Nanobody swaps against a thioredoxin domain-containing protein

The target is a thioredoxin domain-containing protein from Alphaproteobacteria.

Target sequence: MLKRFTAIFVFILATVGLSTNAQARSDEIYGFMSWDAAAVQAAIVNGEQVVVNVWAEWCPSCRAQRKTLHAVLQQNPDAYADVKVFAINIDDRPRPQQVGSHRISGSAARTTLIFFNGGVEVAVYGGQQAGQIADLLSF

Starting nanobody: EVQLVESGGGLVQAGESLRLSCAASGSDSDDMTWGWYRQPPGKQREGVAAIYVSGVTGYAESVKGRFAISKANAKNTVYLQMNSLRPEDTAVYYCKVYVEGRYYWGQGTQVTVSS

A model of the two together, with the target as the first chain:
């Protein structure tokens, strides 16, 4: 009985802690949050503005896409104060298999931004110019 | 300044289709991001579909595969084709546009889907 309660308590605390403590990794240079499935799902259900970035450290186009997204957000920080950006590094384990309706199928999924606004989702692949990202944030 | 007029709503049976239209006037810009929102009875307004300046489209999960957004730039008009309608799609549908840094809303059109 006591061991079951201890195990349940530990799992509950770990789950709640992970759900409530979405943070960037120590090596994240743009302050994008680490993947947190519960936090992302809650934000989408609440109709919040969410961007999910699928990337790899070895991927030059991923680094360019991330730099451009960051620059857009910094150009109008008050306008984008409520935008939540989560990053999925495709080399991390565990890794989500799917975000919204989009499958994360290994290295081919990289260089992707998935936008959620008001429950509407759109994914874009490859590099974007700053104006294209600003447009995707305007819904 | 910018005015939006929705049309095409009505009463239909489940499984039927409707096409909504929204015409914009009062802007010189062609760079418009369009969206459809809906407000079901007793619920908060929710996004349905968007079409961006580039022509990229996005959808809510609940309508994906059934609804299609499109635009005719020459007419300053956005459309929402709604197929395989369900009673859950019953709502007031609102057109929204983002142009020149501002948001504009239509007055809404009622869609009612009976079982």
């Amino acid at each position: 009985m006591l061991k079951r309660f201890t195990a349940i308590f530990v799992f509950i605390l770990a789950t709640v802690g992970l759900s409530t403590n979405a943070q960037a990794r120590s090596d994240e240079i743009y302050g994008f949050m680490s993947w947190d499935a519960a936090a992302v799902q809650a934000a989408i259900v609440n109709g919040e503005q969410v961007v999910v970035n699928v990337w790899a450290e070895w991927c030059p186009s991923c680094r360019a896409q991330r730099k451009t997204l960051h620059a857009v957000l910094q150009q109008n920080p008050d306008a984008y104060a409520d935008v939540k950006v989560f990053a999925i590094n495709i080399d991390d384990r565990p890794r989500p298999q799917q975000v919204g309706s989009h499958r994360i199928s290994g290295s081919a999924a990289r260089t992707t931004l998935i936008f959620f606004n008001g429950g509407v989702e759109v994914a874009v692949y490859g590099g974007q110019q700053a104006g294209q990202i600003a447009d995707l944030l305007s819904f | 300044e910018v005015q939006l007029v929705e049309s095409g709503g009505g009463l239909v049976q489940a499984g039927e289709s409707l096409r909504l239209s929204c015409a914009a006037s009062g802007s010189d810009s062609d760079d418009m991001t369009w969206g459809w929102y809906r407000q079901p009875p007793g619920k908060q307004r929710e996004g349905v579909a968007a079409i961006y300046v580039s022509g990229v489209t996005g959808y809510a999960e609940s309508v994906k595969g059934r609804f299609a957004i499109s635009k005719a730039n020459a007419k300053n008009t956005v459309y929402l084709q709604m197929n395989s309608l369900r009673p859950e799609d019953t709502a007031v549908y609102y057109c929204k546009v983002y142009v020149e840094g501002r948001y504009y809303w239509g007055q809404g059109t009622q869609v009612t889907v009976s079982s």

All structures and outcomes here are computed predictions, and none has been confirmed by experiment.

The first candidate carries A50G in CDR2 (numbering runs sequentially along each chain), and it is predicted to be strongly deleterious. The nanobody's Ala50 rests against Phe139, the last residue of the target chain, whereas with glycine no reliable complex emerges. The swap removes a methyl group and loosens the backbone, so a likely reading is that the aromatic ring needs this small hydrophobic support. The starting sequence remains the working design.

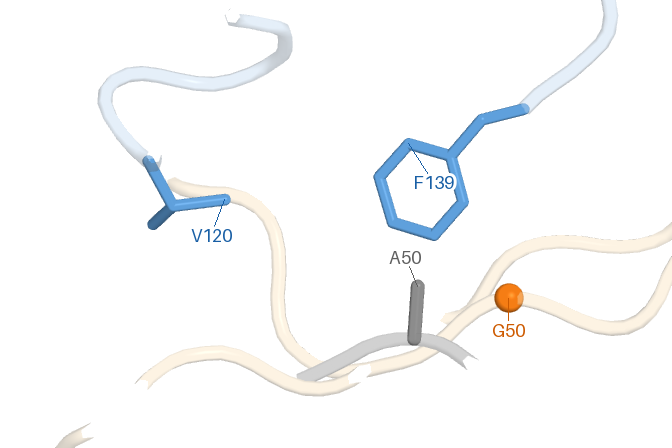
A50G beside target Val120 and Phe139, with the old side chain in gray, the new one in orange and target residues in blue. In every panel, a dashed line is a polar contact in that particular model; a bond that most other predictions lack is treated as absent in the text.

Pairing G35N in CDR1 with S54F in CDR2 is expected to reduce affinity sharply. Gly35 originally grazes target Phe139, and Ser54 just reaches target Asp135, but the variant cannot be placed with confidence. Asparagine could crowd the ring, or phenylalanine could be a poor neighbor for the carboxylate. Because the swaps come together, neither can be singled out.

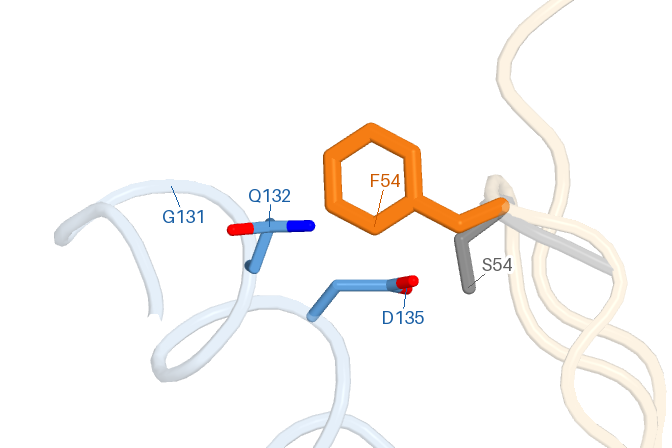
S54F overlaid on the earlier design's pose, near target Gly131, Gln132 and Asp135.

V53I, in CDR2, is predicted to be neutral. Valine and isoleucine both lie against target Asp135 and hydrogen bond to it through their backbone. That bond does not require a particular side chain, and the extra carbon finds no new partner. The working design keeps valine.

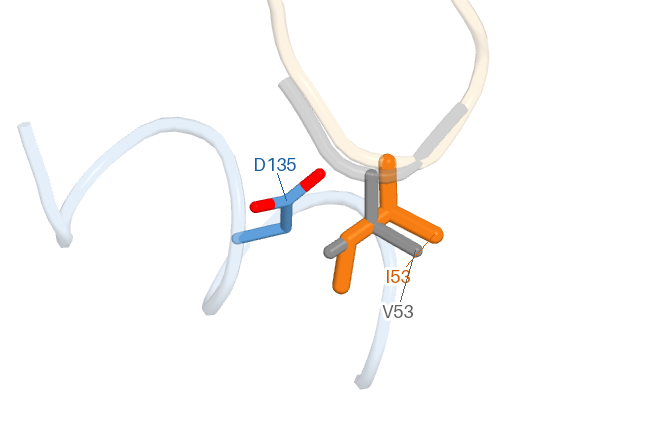
V53I next to target Asp135.

For Y52V with G58Y, both in CDR2, the prediction is a large loss of affinity. Tyr52 spans target Val122 on a strand, Asp135 and Leu136 on a helix, and Phe139, while Gly58 skims the strand from Val120 to Val122. The variant has no dependable binding mode. Valine probably cannot cover the same surface, and tyrosine may not fit at position 58, though the effects are not separated here.

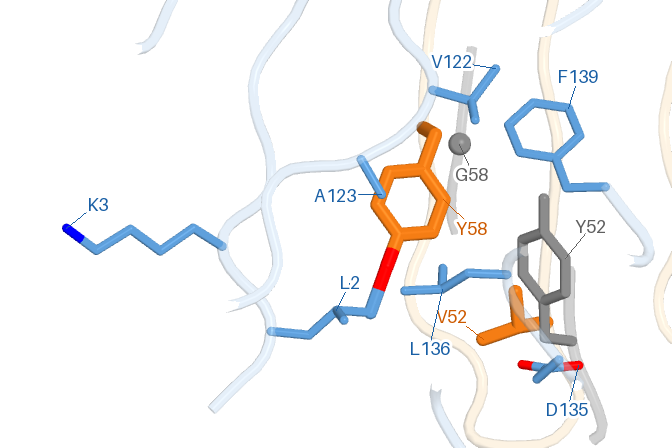
G58Y and Y52V among target residues including Val122, Asp135, Leu136 and Phe139.

The CDR3 swap Y98T leaves predicted affinity about where it was. Tyr98 leans on target Ser138, and threonine keeps that contact while adding a hydrogen bond to the serine's backbone. Meanwhile the nanobody's Tyr103 loses its packing against the same serine. The gain and loss may cancel, and the swap is not kept.

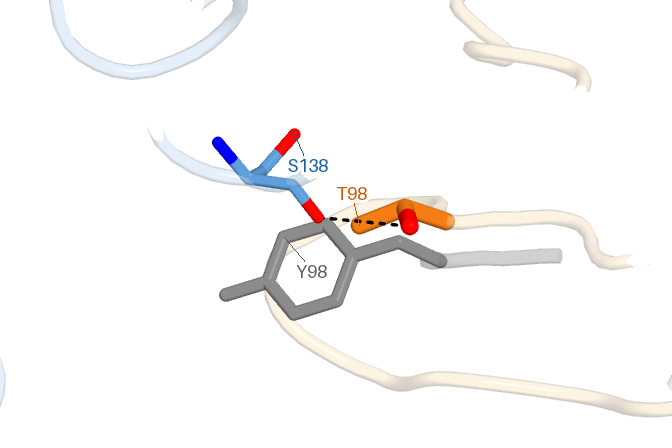
Y98T beside target Ser138.

G58N on its own is predicted to be highly deleterious. Where glycine lay lightly along target Val120, Glu121 and Val122, asparagine leaves the complex without a trustworthy arrangement. The nanobody's neighboring Tyr59 normally forms a backbone hydrogen bond with target Glu121, so the main chains may run too close here to admit a side chain.

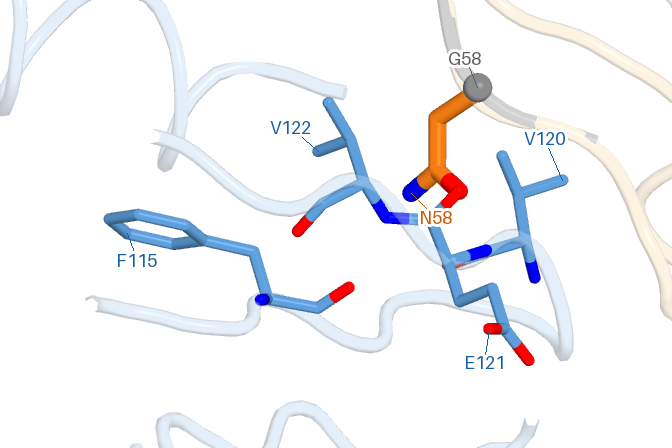
G58N overlaid on the earlier design's pose, with target Phe115, Val120, Glu121 and Val122.

The next candidate combines T33Q in CDR1 with V56F in CDR2 and is expected to reduce affinity greatly. In the working design, Thr33 hydrogen bonds to target Asp135, and Val56 brushes target Val122 and Val124. The variant's contacts are too uncertain to read. Glutamine may be too long to reproduce the threonine bond, or phenylalanine too bulky to sit beside the strand.

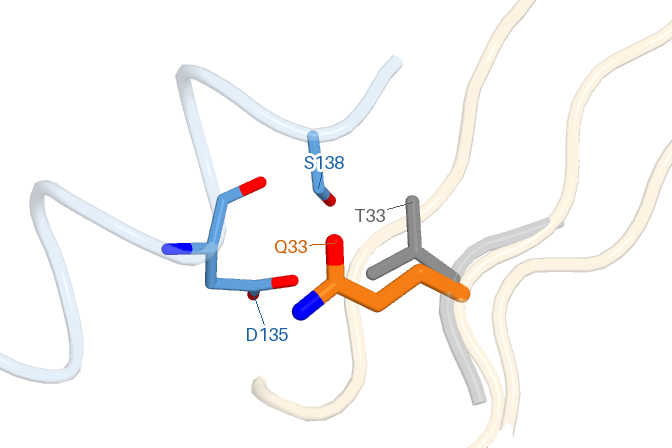
T33Q overlaid on the earlier design's pose, near target Asp135 and Ser138.

G35E together with G58Y is also predicted to be strongly deleterious. The glycines make only glancing contact, Gly35 with target Phe139 and Gly58 with the target strand, yet replacing them leaves no convincing complex. Light contact at a glycine need not mean spare room. Glutamate would also bring a charge close to a hydrophobic ring, although its share of the loss is unknown.

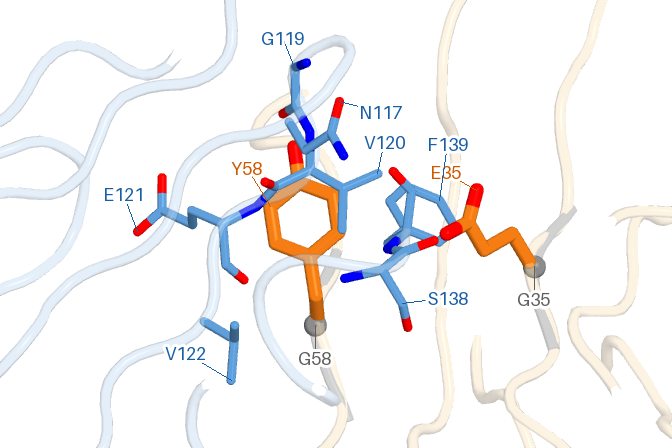
G58Y and G35E overlaid on the earlier design's pose, with target residues including Val120, Glu121, Val122 and Phe139.

With Y98D, expected affinity falls steeply. The tyrosine's contact with target Ser138 gives way to an unresolved binding mode. Since threonine is tolerated here, losing the ring is an unlikely explanation. Negative charge is more plausible, particularly near the end of the target chain as modelled, where a terminal carboxylate could repel aspartate.

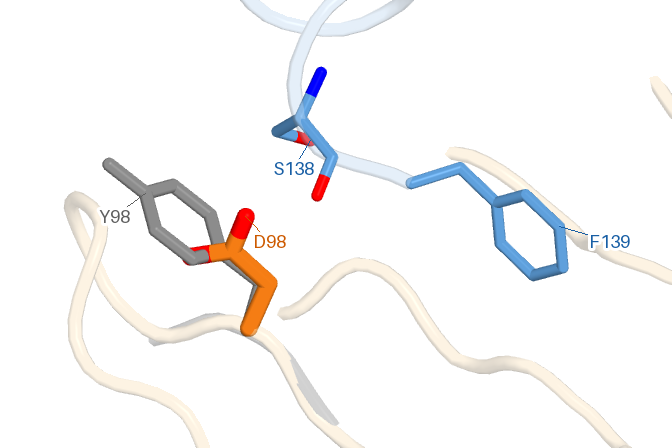
Y98D overlaid on the earlier design's pose, beside target Ser138 and Phe139.

V53I returns alongside T57K in CDR2, and the pair is predicted to be neutral. Ile53 again preserves the backbone bond and packing with target Asp135, and Lys57, like threonine, only grazes target Val122. The nanobody's Thr33 picks up contact with target Phe139, to no evident advantage. Neither swap is carried forward.

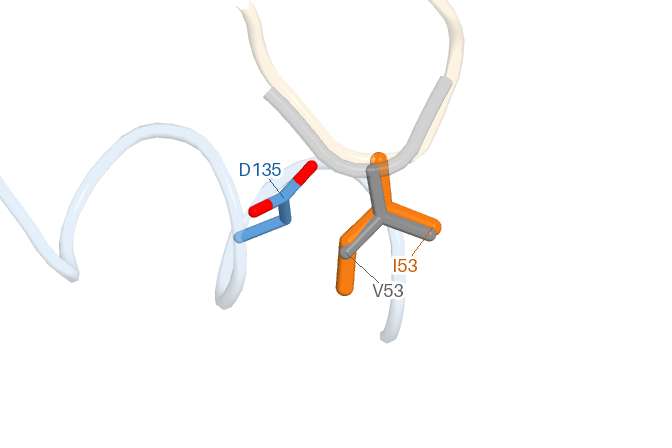
The V53I swap of this pair, with target Asp135.

V56I is expected to make no real difference to affinity. Valine sits at the fringe of target Val122 and Val124, and isoleucine extends that faint contact to Leu136. The nanobody's Thr33 also gains a hydrogen bond to target Ser138. The hydrophobic patch seems to accept a slightly larger aliphatic group without rewarding it, so Val56 stays.

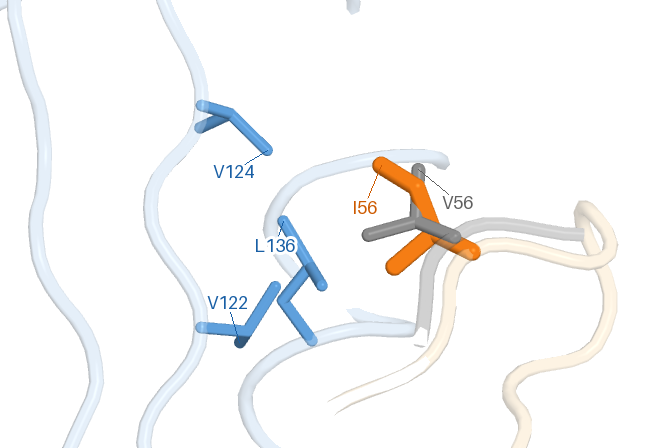
V56I near target Val122, Val124 and Leu136.

In CDR3, Y103H comes out neutral in the prediction. Tyr103 lies against target Ser138 and hydrogen bonds to its backbone, whereas histidine hardly reaches it. Elsewhere in the nanobody, Lys96 gains a hydrogen bond to the backbone of target Phe139, and Lys64 loses its packing against target Ser101. These shifts may offset each other, and the working design is unchanged.

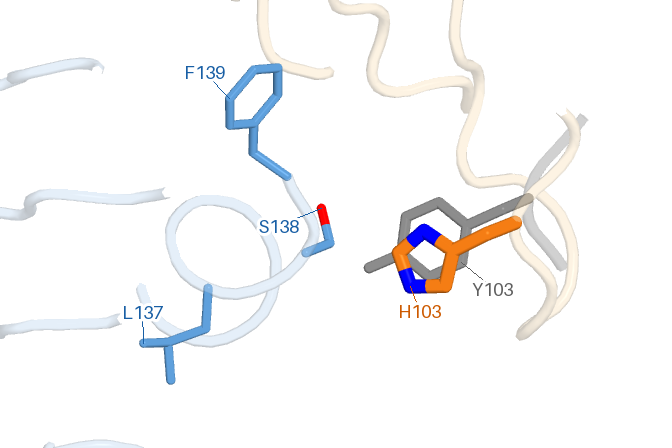
Y103H with target Leu137, Ser138 and Phe139.

G35W is expected to reduce affinity severely. Glycine's slight contact with target Phe139 is replaced by no credible docking at all. The indole probably fills space that the target's ring needs. Crowding would also fit the earlier candidates containing asparagine or glutamate here, and this time no second swap confuses the result.

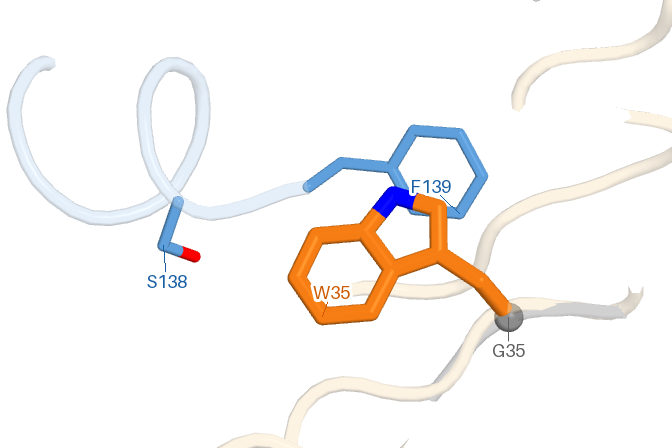
G35W overlaid on the earlier design's pose, next to target Ser138 and Phe139.

Combining Y98H with Y103H is predicted to be beneficial. His98 stays against target Ser138 as tyrosine did, while His103 gives up the hydrogen bond and retains only a marginal contact with that serine. These contacts do not explain the gain. Y103H alone was neutral, which points to His98 or to the combination, but Y98H is not tested alone. Both swaps enter the working design.

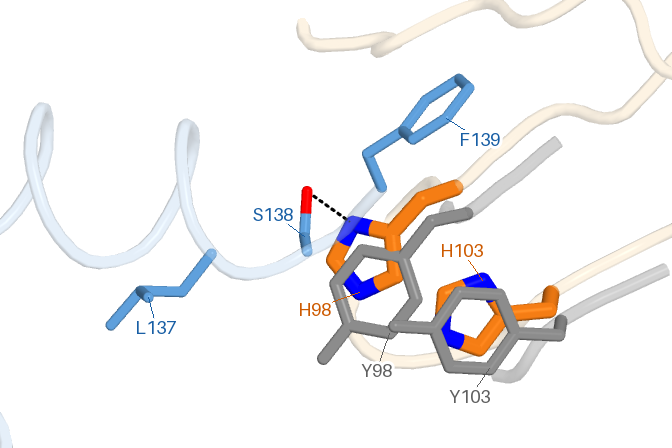
Y103H and Y98H near target Leu137, Ser138 and Phe139.

On this new background, G58S is predicted to be strongly deleterious. Serine presses on target Val122 more closely than glycine did, and the nanobody's Thr33 gains a hydrogen bond to target Ser138. However, the backbone bond between nanobody Tyr59 and target Glu121 disappears. Even a small side chain appears to pry the main chains apart, in keeping with the asparagine and tyrosine candidates. Gly58 is retained.

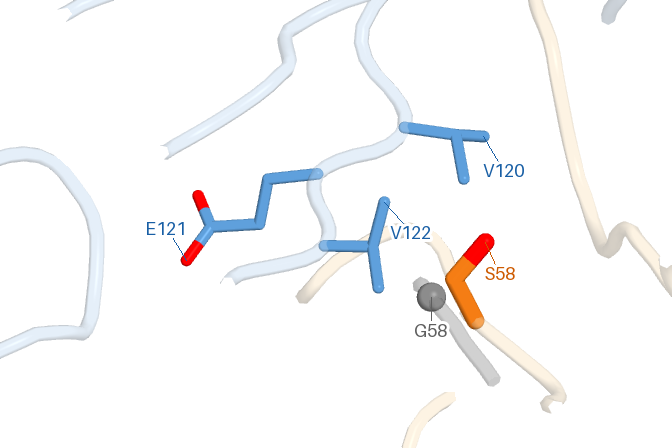
G58S alongside target Val120, Glu121 and Val122.

W34M, in CDR1, is expected to enhance affinity. Methionine, like tryptophan, has very little contact with target Phe139, and the differences appear at nearby nanobody residues. Thr33 now rests against Phe139, while framework Tyr37 adds contact with target Gly118 and a hydrogen bond to the Phe139 backbone. The effect therefore looks indirect, perhaps because a smaller, more flexible side chain lets its neighbors settle around the ring. Met34 joins the working design.

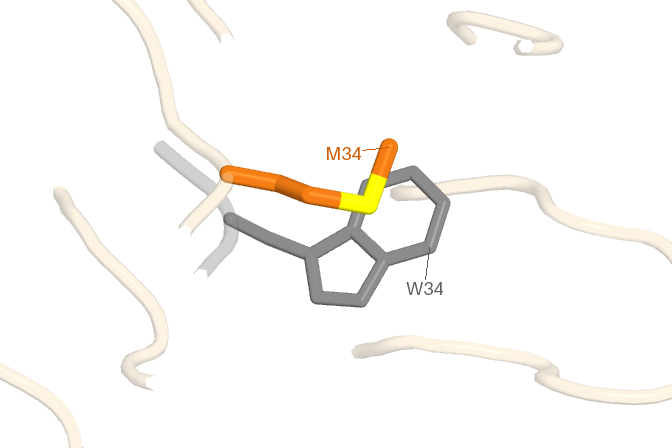
W34M, with no target residue close enough to be drawn.

Y52E plus G58A is predicted to reduce affinity drastically. By now Tyr52 hydrogen bonds to target Asn117 as well as covering Val122, Asp135, Leu136 and Phe139, and Gly58 still skims the strand. The variant yields no reliable complex. Glutamate would put a negative charge among hydrophobic residues and beside an aspartate, while alanine may crowd the strand. Either could account for the loss, and both are discarded.

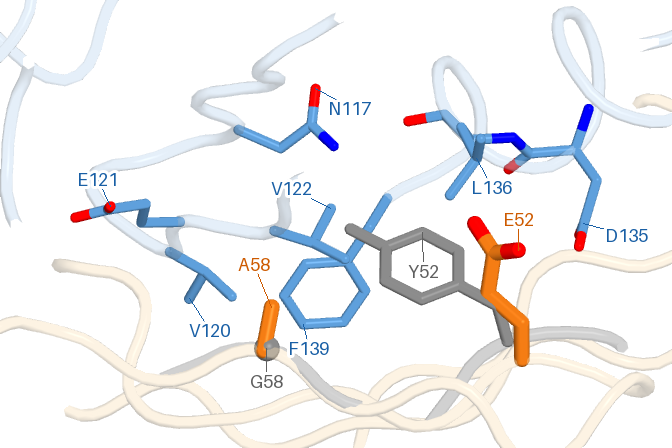
Y52E and G58A overlaid on the earlier design's pose, with target residues including Asn117, Val122, Asp135, Leu136 and Phe139.

The best design overall carries W34M, Y98H and Y103H. Its interface is modelled with confidence, and it is expected to bind better than the starting nanobody.

Final sequence: EVQLVESGGGLVQAGESLRLSCAASGSDSDDMTMGWYRQPPGKQREGVAAIYVSGVTGYAESVKGRFAISKANAKNTVYLQMNSLRPEDTAVYYCKVHVEGRHYWGQGTQVTVSS

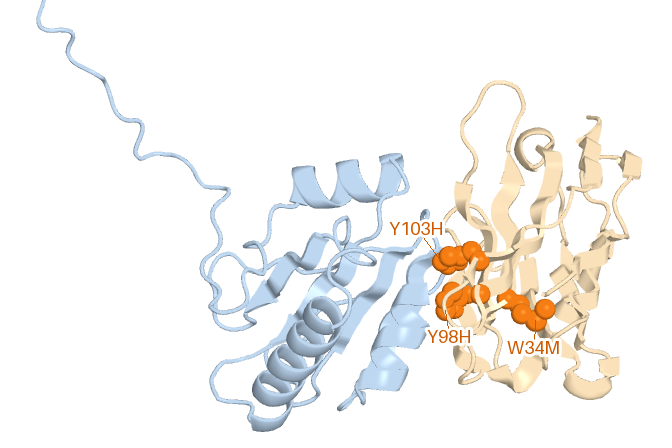
The whole final complex, with the target in pale blue, the nanobody in pale orange and side chains that differ from the start as orange spheres.

Against this target, the predictions favor a binder that cradles Phe139 and lies close along the strand from Val120 to Val122. On the nanobody, the cradle draws on Thr33, Tyr37, the small hydrophobic Ala50, the broad aromatic Tyr52 and Lys96, with Gly35 apparently leaving room and methionine preferred to tryptophan at position 34. Backbone hydrogen bonds run from nanobody Gly47, Val53 and Tyr59 to target Gly118, Asp135 and Glu121, respectively, and the last seems to depend on glycine at position 58. Near target Ser138, histidines at nanobody positions 98 and 103 are favored as a pair, while the swaps to isoleucine at 53 and 56 and to lysine at 57 are merely tolerated.

The predictions argue against adding a side chain at nanobody position 35 or 58, removing the methyl at 50, or placing aspartate at 98. Replacing Tyr52 or Thr33, or putting phenylalanine at 54 or 56, also looks risky, although that evidence comes only from paired swaps.